# Side-chain swaps in a nanobody against a DUF503 protein

Target, a DUF503 domain-containing protein from the Terrabacteria group: MAAVIAACRLVLHLPESQSLKDKRQVLRSLQSRLTDAYSVSVAETGSQDKWQSAELLVAYASSDSRHADEVLAKVIAFVESYHLPVELLDAETELIHAF

Starting nanobody: QVQLQESGGGLVQAGGSLRLSCAASEHIVIALIVGWFRQAPGKEREFVAAIRLIKSKIYYADSVKGRFTISRDNAKRTQYLQMSSLKPEDTAVYYCAARRRASADFTEENYDYWGQGTQVTVSS

Computed backbone of the complex, before any changes:
Amino acid sequence: MAAVIAACRLVLHLPESQSLKDKRQVLRSLQSRLTDAYSVSVAETGSQDKWQSAELLVAYASSDSRHADEVLAKVIAFVESYHLPVELLDAETELIHAF
Amino acid sequence: QVQLQESGGGLVQAGGSLRLSCAASEHIVIALIVGWFRQAPGKEREFVAAIRLIKSKIYYADSVKGRFTISRDNAKRTQYLQMSSLKPEDTAVYYCAARRRASADFTEENYDYWGQGTQVTVSS
């Protein structure tokens, strides 16, 4: 295995959000924590017009499939344990072999 | 390529117990649902039990509730099916399966990885 991208899509509920501004503040904090702790890329990819819903794509590039898998497992565990203002409703993972 | 390996099958008398084990050949599978299916001769493969690893939700087929217990050792990345009060009707090949999506869907078509199966035979 020469190159891999580990990816996951996270489906989130933000029960205390009362505006898009509230949502952006919560998501920026979560994205910053994920980027700082796990060196992942994070982008919002769905539900952009909803106050209390969000979909995030998280990606990690690696030359080691086991390491990439472990990074994503840690990301998912962190978000699952991340109590209010964010609730993890669903996740989907993929390992992409590049090149 | 990820392969699942079952063990623990065998011959047991009715009323007895067996413990099946399933391990992945590599760690690279983030299994968000892991589970067991079974297939008796001449029948379709049917769902037995599964564990959703996010929020640790457990599911059982009605036919095994109260008799079978699914569990997982996260350190060993091994899942177990403890089968108790076995009946001749439980005779089947038991398959371990894994799914990389956490959405609830326990049909066999939606599982990404499968083991080769282990035979369980329950005699009267």

The site lay where a target helix, carrying D69, L72, A73, I76 and E80, met the strand running from L88 to L95. The nanobody's I30, L32 and I54 packed against helix and strand, while CDR3 followed the strand, with R100 and A102 bonded backbone to backbone with target T93 and A91. Numbering is sequential along each chain, with no antibody scheme applied.

All structures and outcomes here were computed, and none came from experiment. Each mutant was built on the best design so far, the baseline, and compared with it.

## K55R and R101Y

With K55R and R101Y on the binder, predicted affinity decreased relative to the starting design. K55 had formed a salt bridge with target E87, and R101 another with target E92. Arginine kept the first charge, whereas tyrosine removed the second, which may have been the greater loss. The mutant had no reliable pose in which to check this.

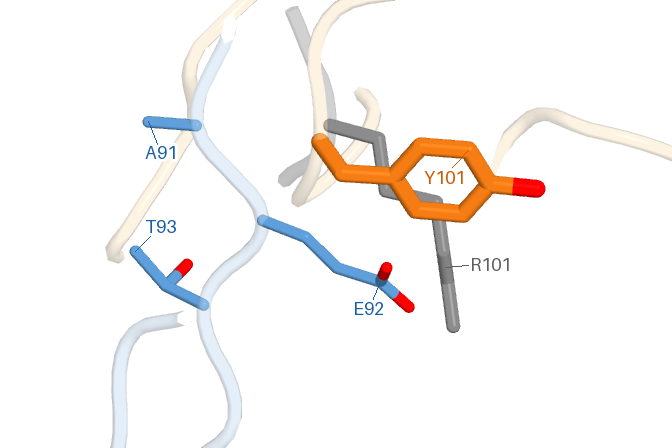
R101Y beside target A91, E92 and T93, with the old side chain gray, the new one orange and target residues blue. Only one of the repeated predictions is pictured each time, with dashes for its possible hydrogen bonds; the text counts only contacts that most of the models share.

## I54L and R100S

Consider I54L with R100S, which worsened predicted binding. I54 had rested on target I76, E80 and L88, and R100 had held target T93 through its backbone. Serine could in principle make the same bonds and leucine is equally hydrophobic, so the old contacts offered little explanation, and the new ones were uncertain.

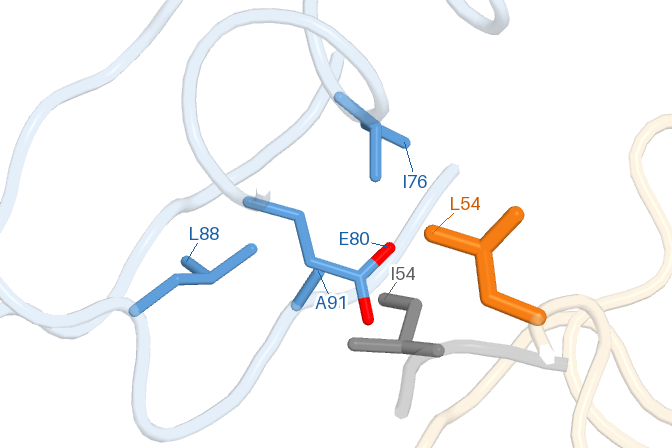
I54L, laid onto the earlier pose, near target I76, E80 and L88.

## V29L, I30L and K55G

As a variant of the baseline, V29L/I30L/K55G was a stronger predicted binder, and it became the new baseline. L30 kept isoleucine's contacts with target D69, L72 and T93 and also reached A73, perhaps because leucine branches farther from the backbone. Position 29 still only grazed target D69. G55 gave up the bridge to target E87 but kept the backbone hydrogen bond to E80, so that bridge appeared dispensable. Binder R100 also gained a salt bridge with target D69, and no single swap could be credited.

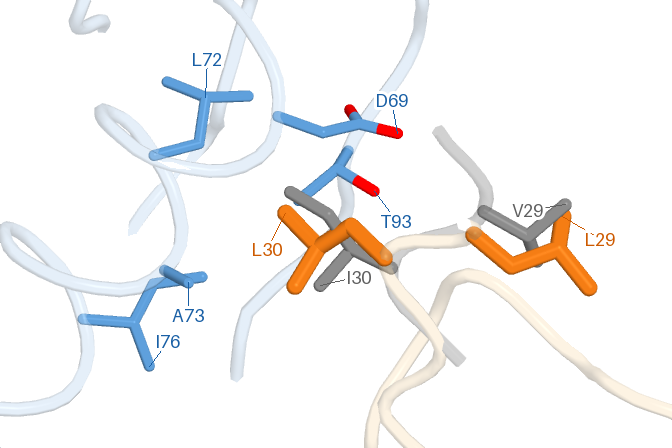
I30L and V29L with target D69, L72, A73, I76 and T93.

## R101I and A102I

With R101I and A102I, predicted affinity fell far below the baseline, and no dependable pose emerged. R101, though near target R9, had bridged to target D90 and packed on E92, while A102 had bonded to D90 and A91. Adjacent isoleucines removed the charge and may have crowded this close approach to the strand.

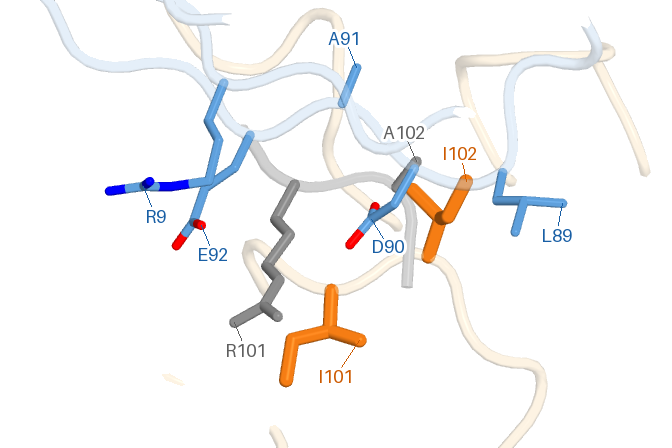
A102I and R101I near target R9, D90, A91 and E92.

## L30F and R101N

The pair L30F and R101N greatly worsened predicted binding and left the pose unresolved. A rigid ring may not have fitted where L30 sat among target D69, L72, A73 and T93. Asparagine, short and neutral, could not replace R101's salt bridge with target D90.

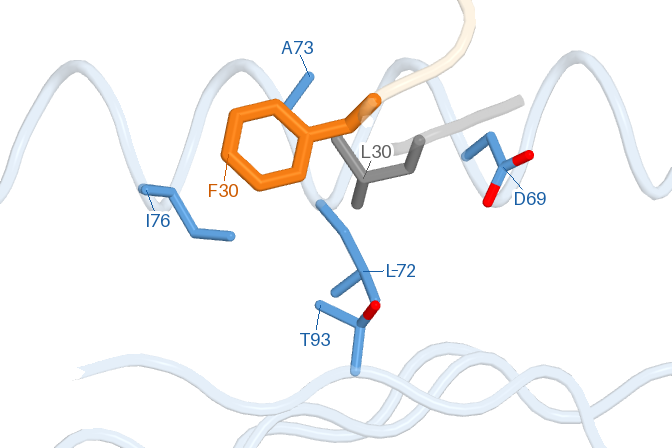
L30F among target D69, L72, A73, I76 and T93.

## I54F and R101Y

I54F/R101Y was a far weaker predicted binder than the baseline, with no trustworthy placement. Phenylalanine added bulk where I54 had met target I76, E80 and L88, and tyrosine again removed the charge next to target D90. Either could have been responsible.

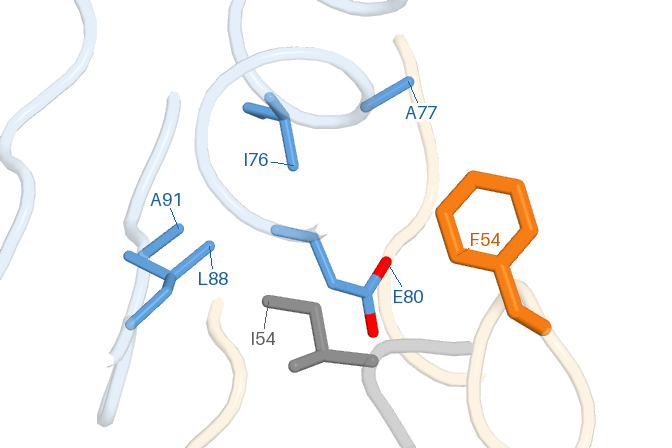
I54F, laid onto the earlier pose, near target I76, A77, E80 and L88.

## I28K and L29V

Predicted affinity dropped sharply with I28K and L29V. I28 had only brushed target R66, D69 and E70, and L29 had scarcely reached D69. Valine was also the starting residue at 29. Such faint contacts did not explain why the model could no longer place the binder with confidence.

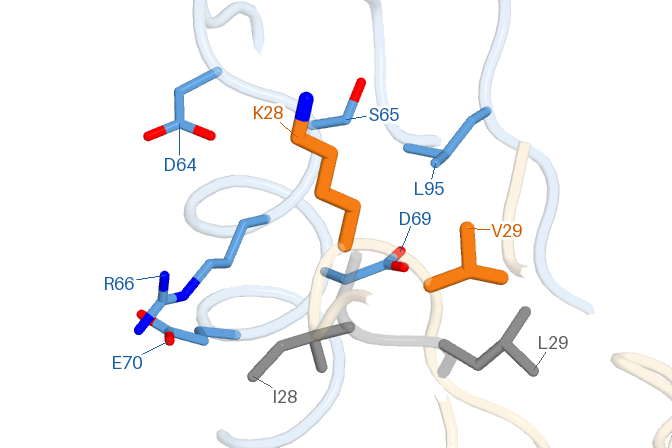
I28K and L29V, laid onto the earlier pose, near target R66, D69 and E70.

## R101Y, A102V and S103V

Together, R101Y, A102V and S103V made predicted binding much worse, and the pose became uncertain. All three binder positions had engaged target D90, R101 by charge and the other two through backbone hydrogen bonds. An aromatic ring followed by two valines was probably a poor match for that acidic stretch.

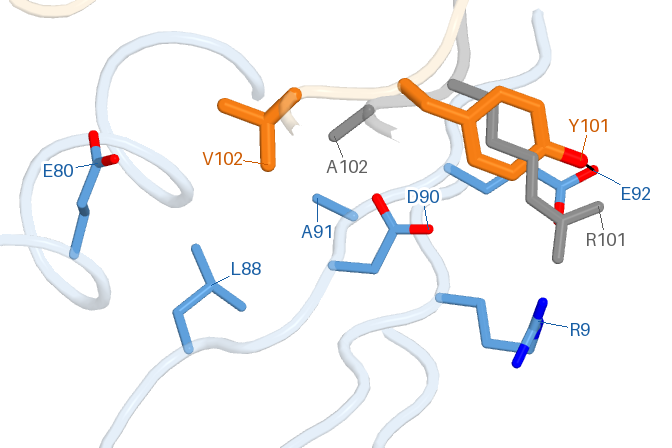
R101Y and A102V beside target D90, A91 and E92.

## L29A and L53F

L29A/L53F was a far stronger predicted binder and replaced the baseline. Where L29 had hardly met the helix, A29 packed against target T93, E94 and L95, suggesting that a small side chain let CDR1 settle onto the strand. F53 packed on target A73 and I76, whereas leucine had only skimmed E80.

The surrounding contacts changed too. Binder L30 gained a backbone hydrogen bond to target T93, and the binder's framework R77 bridged to target D69. Binder R100 exchanged D69 for target E92 as its salt-bridge partner, and binder R52 lost its bond to target L89. The gain belonged to the two swaps jointly.

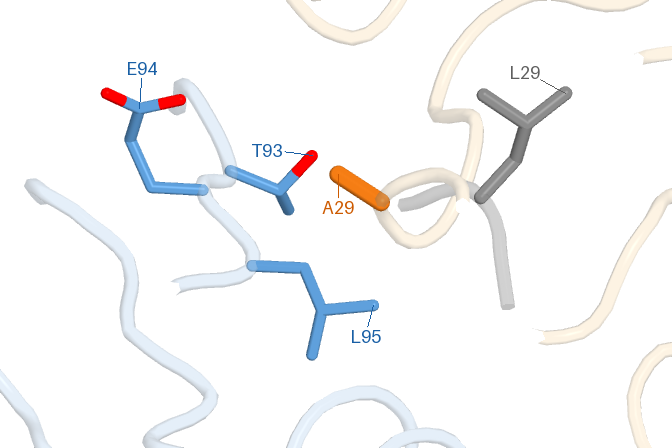
L29A against target T93, E94 and L95, with the old binder laid onto the new pose.

## L30F, F53L and R101S

With L30F, F53L and R101S, predicted affinity fell steeply, and the complex could not be modelled reliably. The swaps enlarged the residue between target L72 and T93, removed the ring from target A73 and I76, and eliminated the bridge to target D90. L30F and loss of R101 had already appeared together in a much weaker prediction, so F53L was not needed to explain this one.

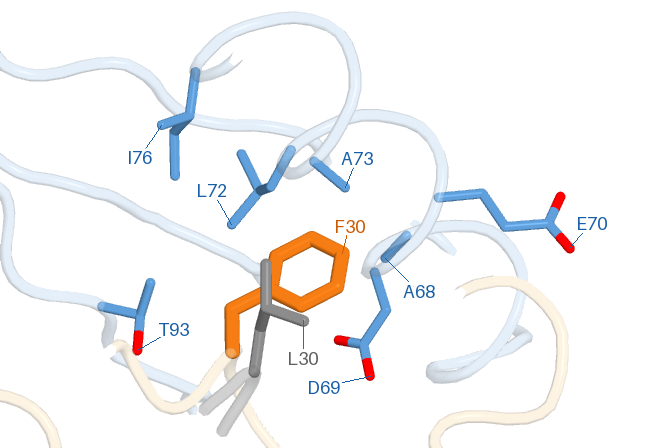
L30F, laid onto the earlier pose, among target D69, L72, A73 and T93.

## I28K, R100L and R101W

Combining I28K, R100L and R101W severely worsened predicted binding and gave no credible pose. I28 had only marginal contact with target L95, but R100 and R101 had formed salt bridges with target E92 and D90. Leucine and tryptophan would have left both carboxylates without those partners, a likely cost.

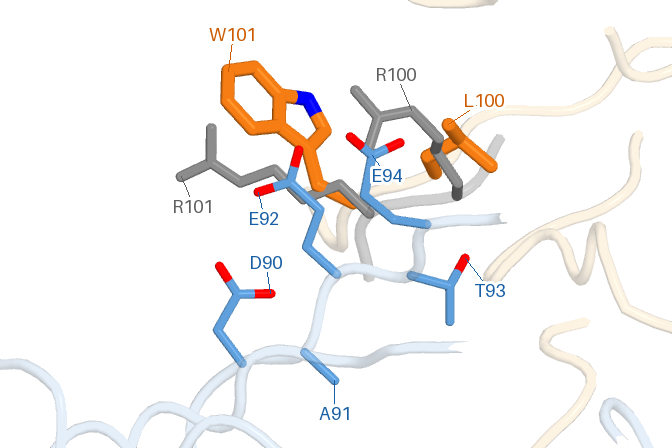
R100L and R101W, laid onto the earlier pose, along target D90 to E94.

## I54R, R100Y and A102G

I54R/R100Y/A102G was predicted to bind far more weakly than the baseline, and its placement was doubtful. Arginine put a charge where I54 had packed on target E80 and L88, and tyrosine removed R100's bridge to target E92. Glycine could still bond to the backbone of target A91, but its flexibility may have loosened that pairing.

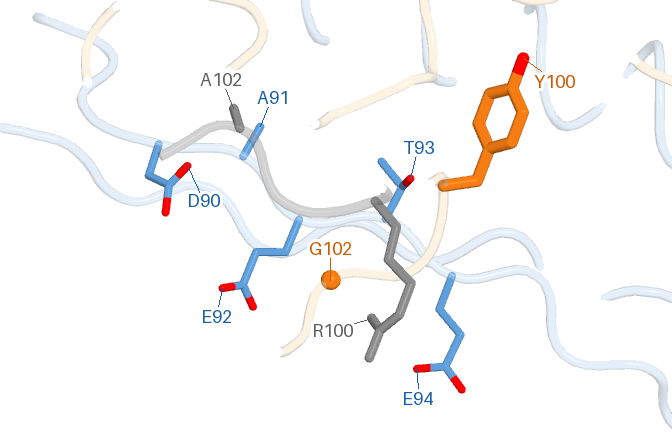
R100Y and A102G along target D90 to E94.

## L30F and R100Y

Predicted affinity decreased greatly with L30F and R100Y, again without a firm pose. Binder L30 and R100 had both packed on target T93 and hydrogen-bonded to it. Two aromatic rings may have crowded that threonine, besides costing the salt bridge to target E92.

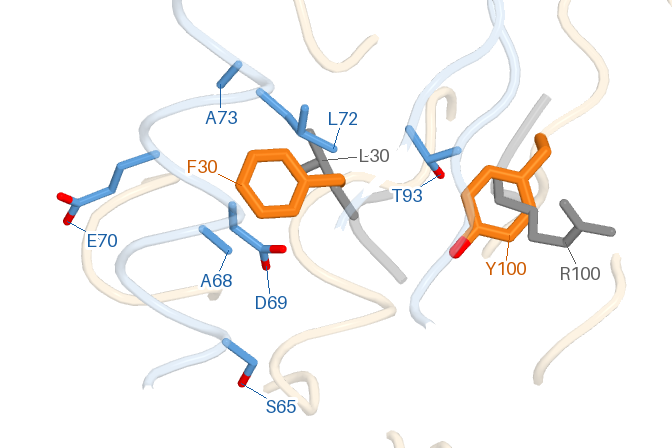
L30F and R100Y, laid onto the earlier pose, near target D69, L72, E92 and T93.

## F53S and A102M

Consider F53S with A102M, which improved predicted binding and was carried forward as the baseline. M102 kept alanine's backbone pairing with target A91, added a backbone hydrogen bond to D90, and packed on L88 and A91. Its flexible, unbranched chain plausibly reached surface that alanine could not.

S53 made no steady contact, but binder I54 moved from target E80 and L88 onto A73, I76 and A77, covering the patch F53 had left. Binder R52 gained a salt bridge with target E80. The ring at 53 thus seemed replaceable, though neither swap was tested alone.

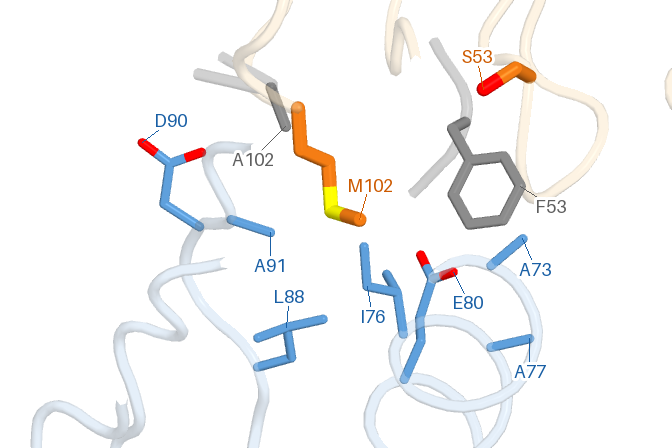
A102M and F53S with target A73, I76, E80, L88, D90 and A91.

## H27L, L30I and R100Q

H27L/L30I/R100Q was a much weaker predicted binder than the baseline. L27 packed on target L95, which histidine had only grazed, but I30 no longer reached target A73. Q100 retained the backbone pairing with target T93 while losing arginine's other contacts there and the bridge to E92. Binder A29 also came away from target T93 and E94, and binder E26 lost its bond to target S65. These losses apparently outweighed the gains, which included a bridge from binder R77 to target E70.

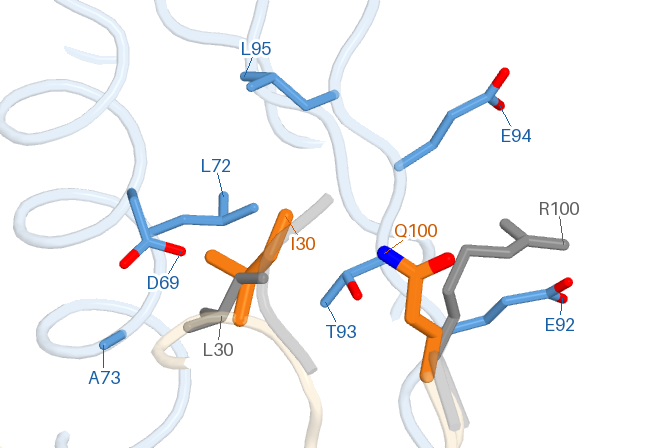
L30I and R100Q with target D69, L72, A73, E92 and T93.

## E26Q and L32G

With E26Q and L32G, predicted affinity dropped far below the baseline, and no convincing pose remained. E26 had bonded to target S65 through its backbone, which glutamine could also do. L32 had packed across target I76, A91 and T93, so removing its side chain was the likelier cause, although the pair did not prove it.

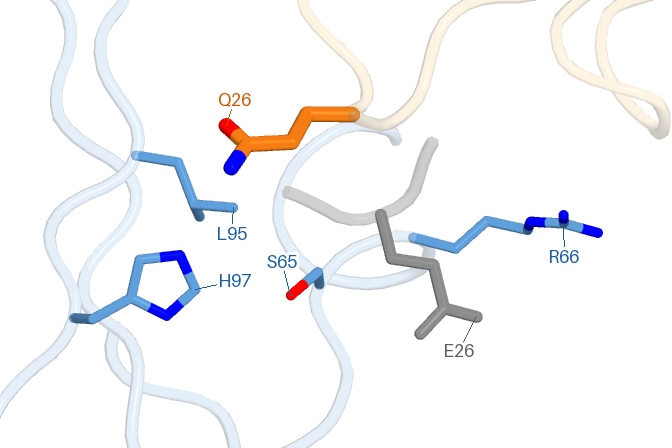
E26Q near target S65, R66, L95 and H97.

## R101S and M102A

R101S with M102A greatly worsened predicted binding, and the pose shifted. S101 lost the bridge to target D90 and made only glancing contact with A91 and E92. A102 kept the backbone pairing with target A91 but lost methionine's packing. In CDR1, E26 let go of target S65, and A29 of T93 and E94, suggesting that these CDR3 side chains helped position the whole binder.

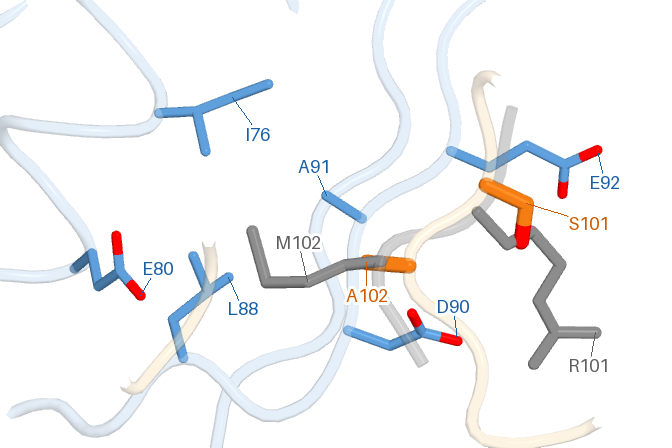
M102A and R101S near target L88, D90, A91 and E92.

## R52K, I54P and S103D

R52K/I54P/S103D was a weaker predicted binder than the baseline. Although still positive, the shorter K52 did not maintain the bridge to target E80. P54 packed on target I76 and E80 but left A73 and A77. D103 kept the backbone bond to target D90 while bringing a second negative charge close to it, which was probably unfavorable.

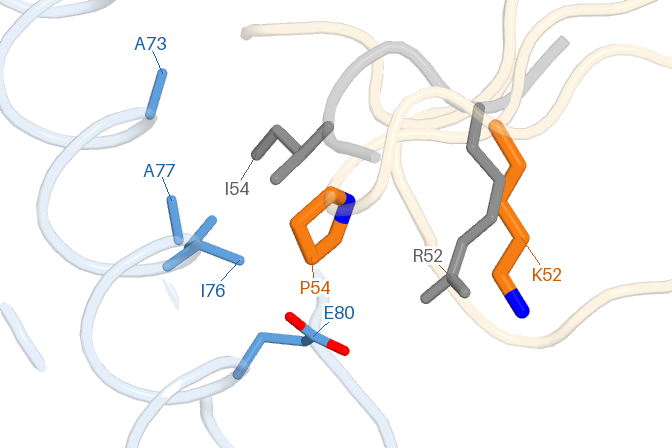
I54P and R52K beside target A73, I76, A77 and E80.

## The final design

The best design was the baseline established by F53S and A102M. It differed from the start by V29A, I30L, L53S, K55G and A102M, and was predicted to bind far better, with a confidently modelled interface.

Final nanobody: QVQLQESGGGLVQAGGSLRLSCAASEHIALALIVGWFRQAPGKEREFVAAIRSIGSKIYYADSVKGRFTISRDNAKRTQYLQMSSLKPEDTAVYYCAARRRMSADFTEENYDYWGQGTQVTVSS

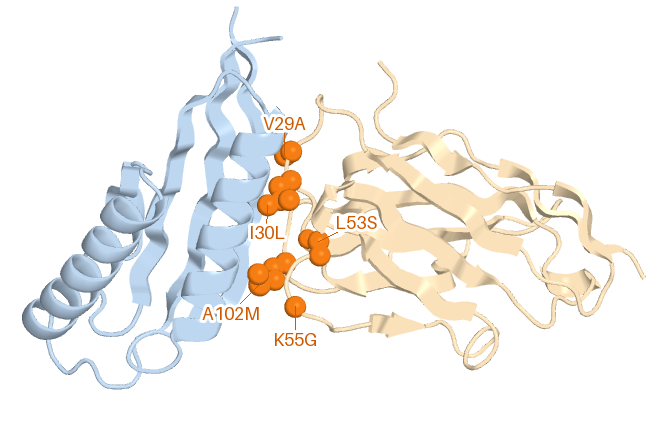
The final complex, with the target pale blue, the binder pale orange and side chains that differ from the start as orange spheres.

## What this target wants

The predictions favored a CDR3 paired backbone to backbone with target A91 and T93, with arginines at binder 100 and 101 meeting target E92 and D90. Every mutant that replaced either arginine fared worse, though each carried other swaps. Binder R52 and R77 supplied further positive partners for target E80 and D69.

Between helix and strand, the predictions favored aliphatic packing: binder L30 against target L72, A73 and T93, L32 across I76, A91 and T93, I54 on A73, I76 and A77, and M102 on L88 and A91. A small alanine suited binder 29, against target T93 to L95, while binder 53 and 55 did not need large side chains.

The choices to avoid, all judged in combination with other swaps, were neutral residues at binder 100 or 101, phenylalanine at 30, lysine at 28, glycine at 32, replacements for I54, β-branched residues or glycine at 102, and an acid at 103 beside target D90.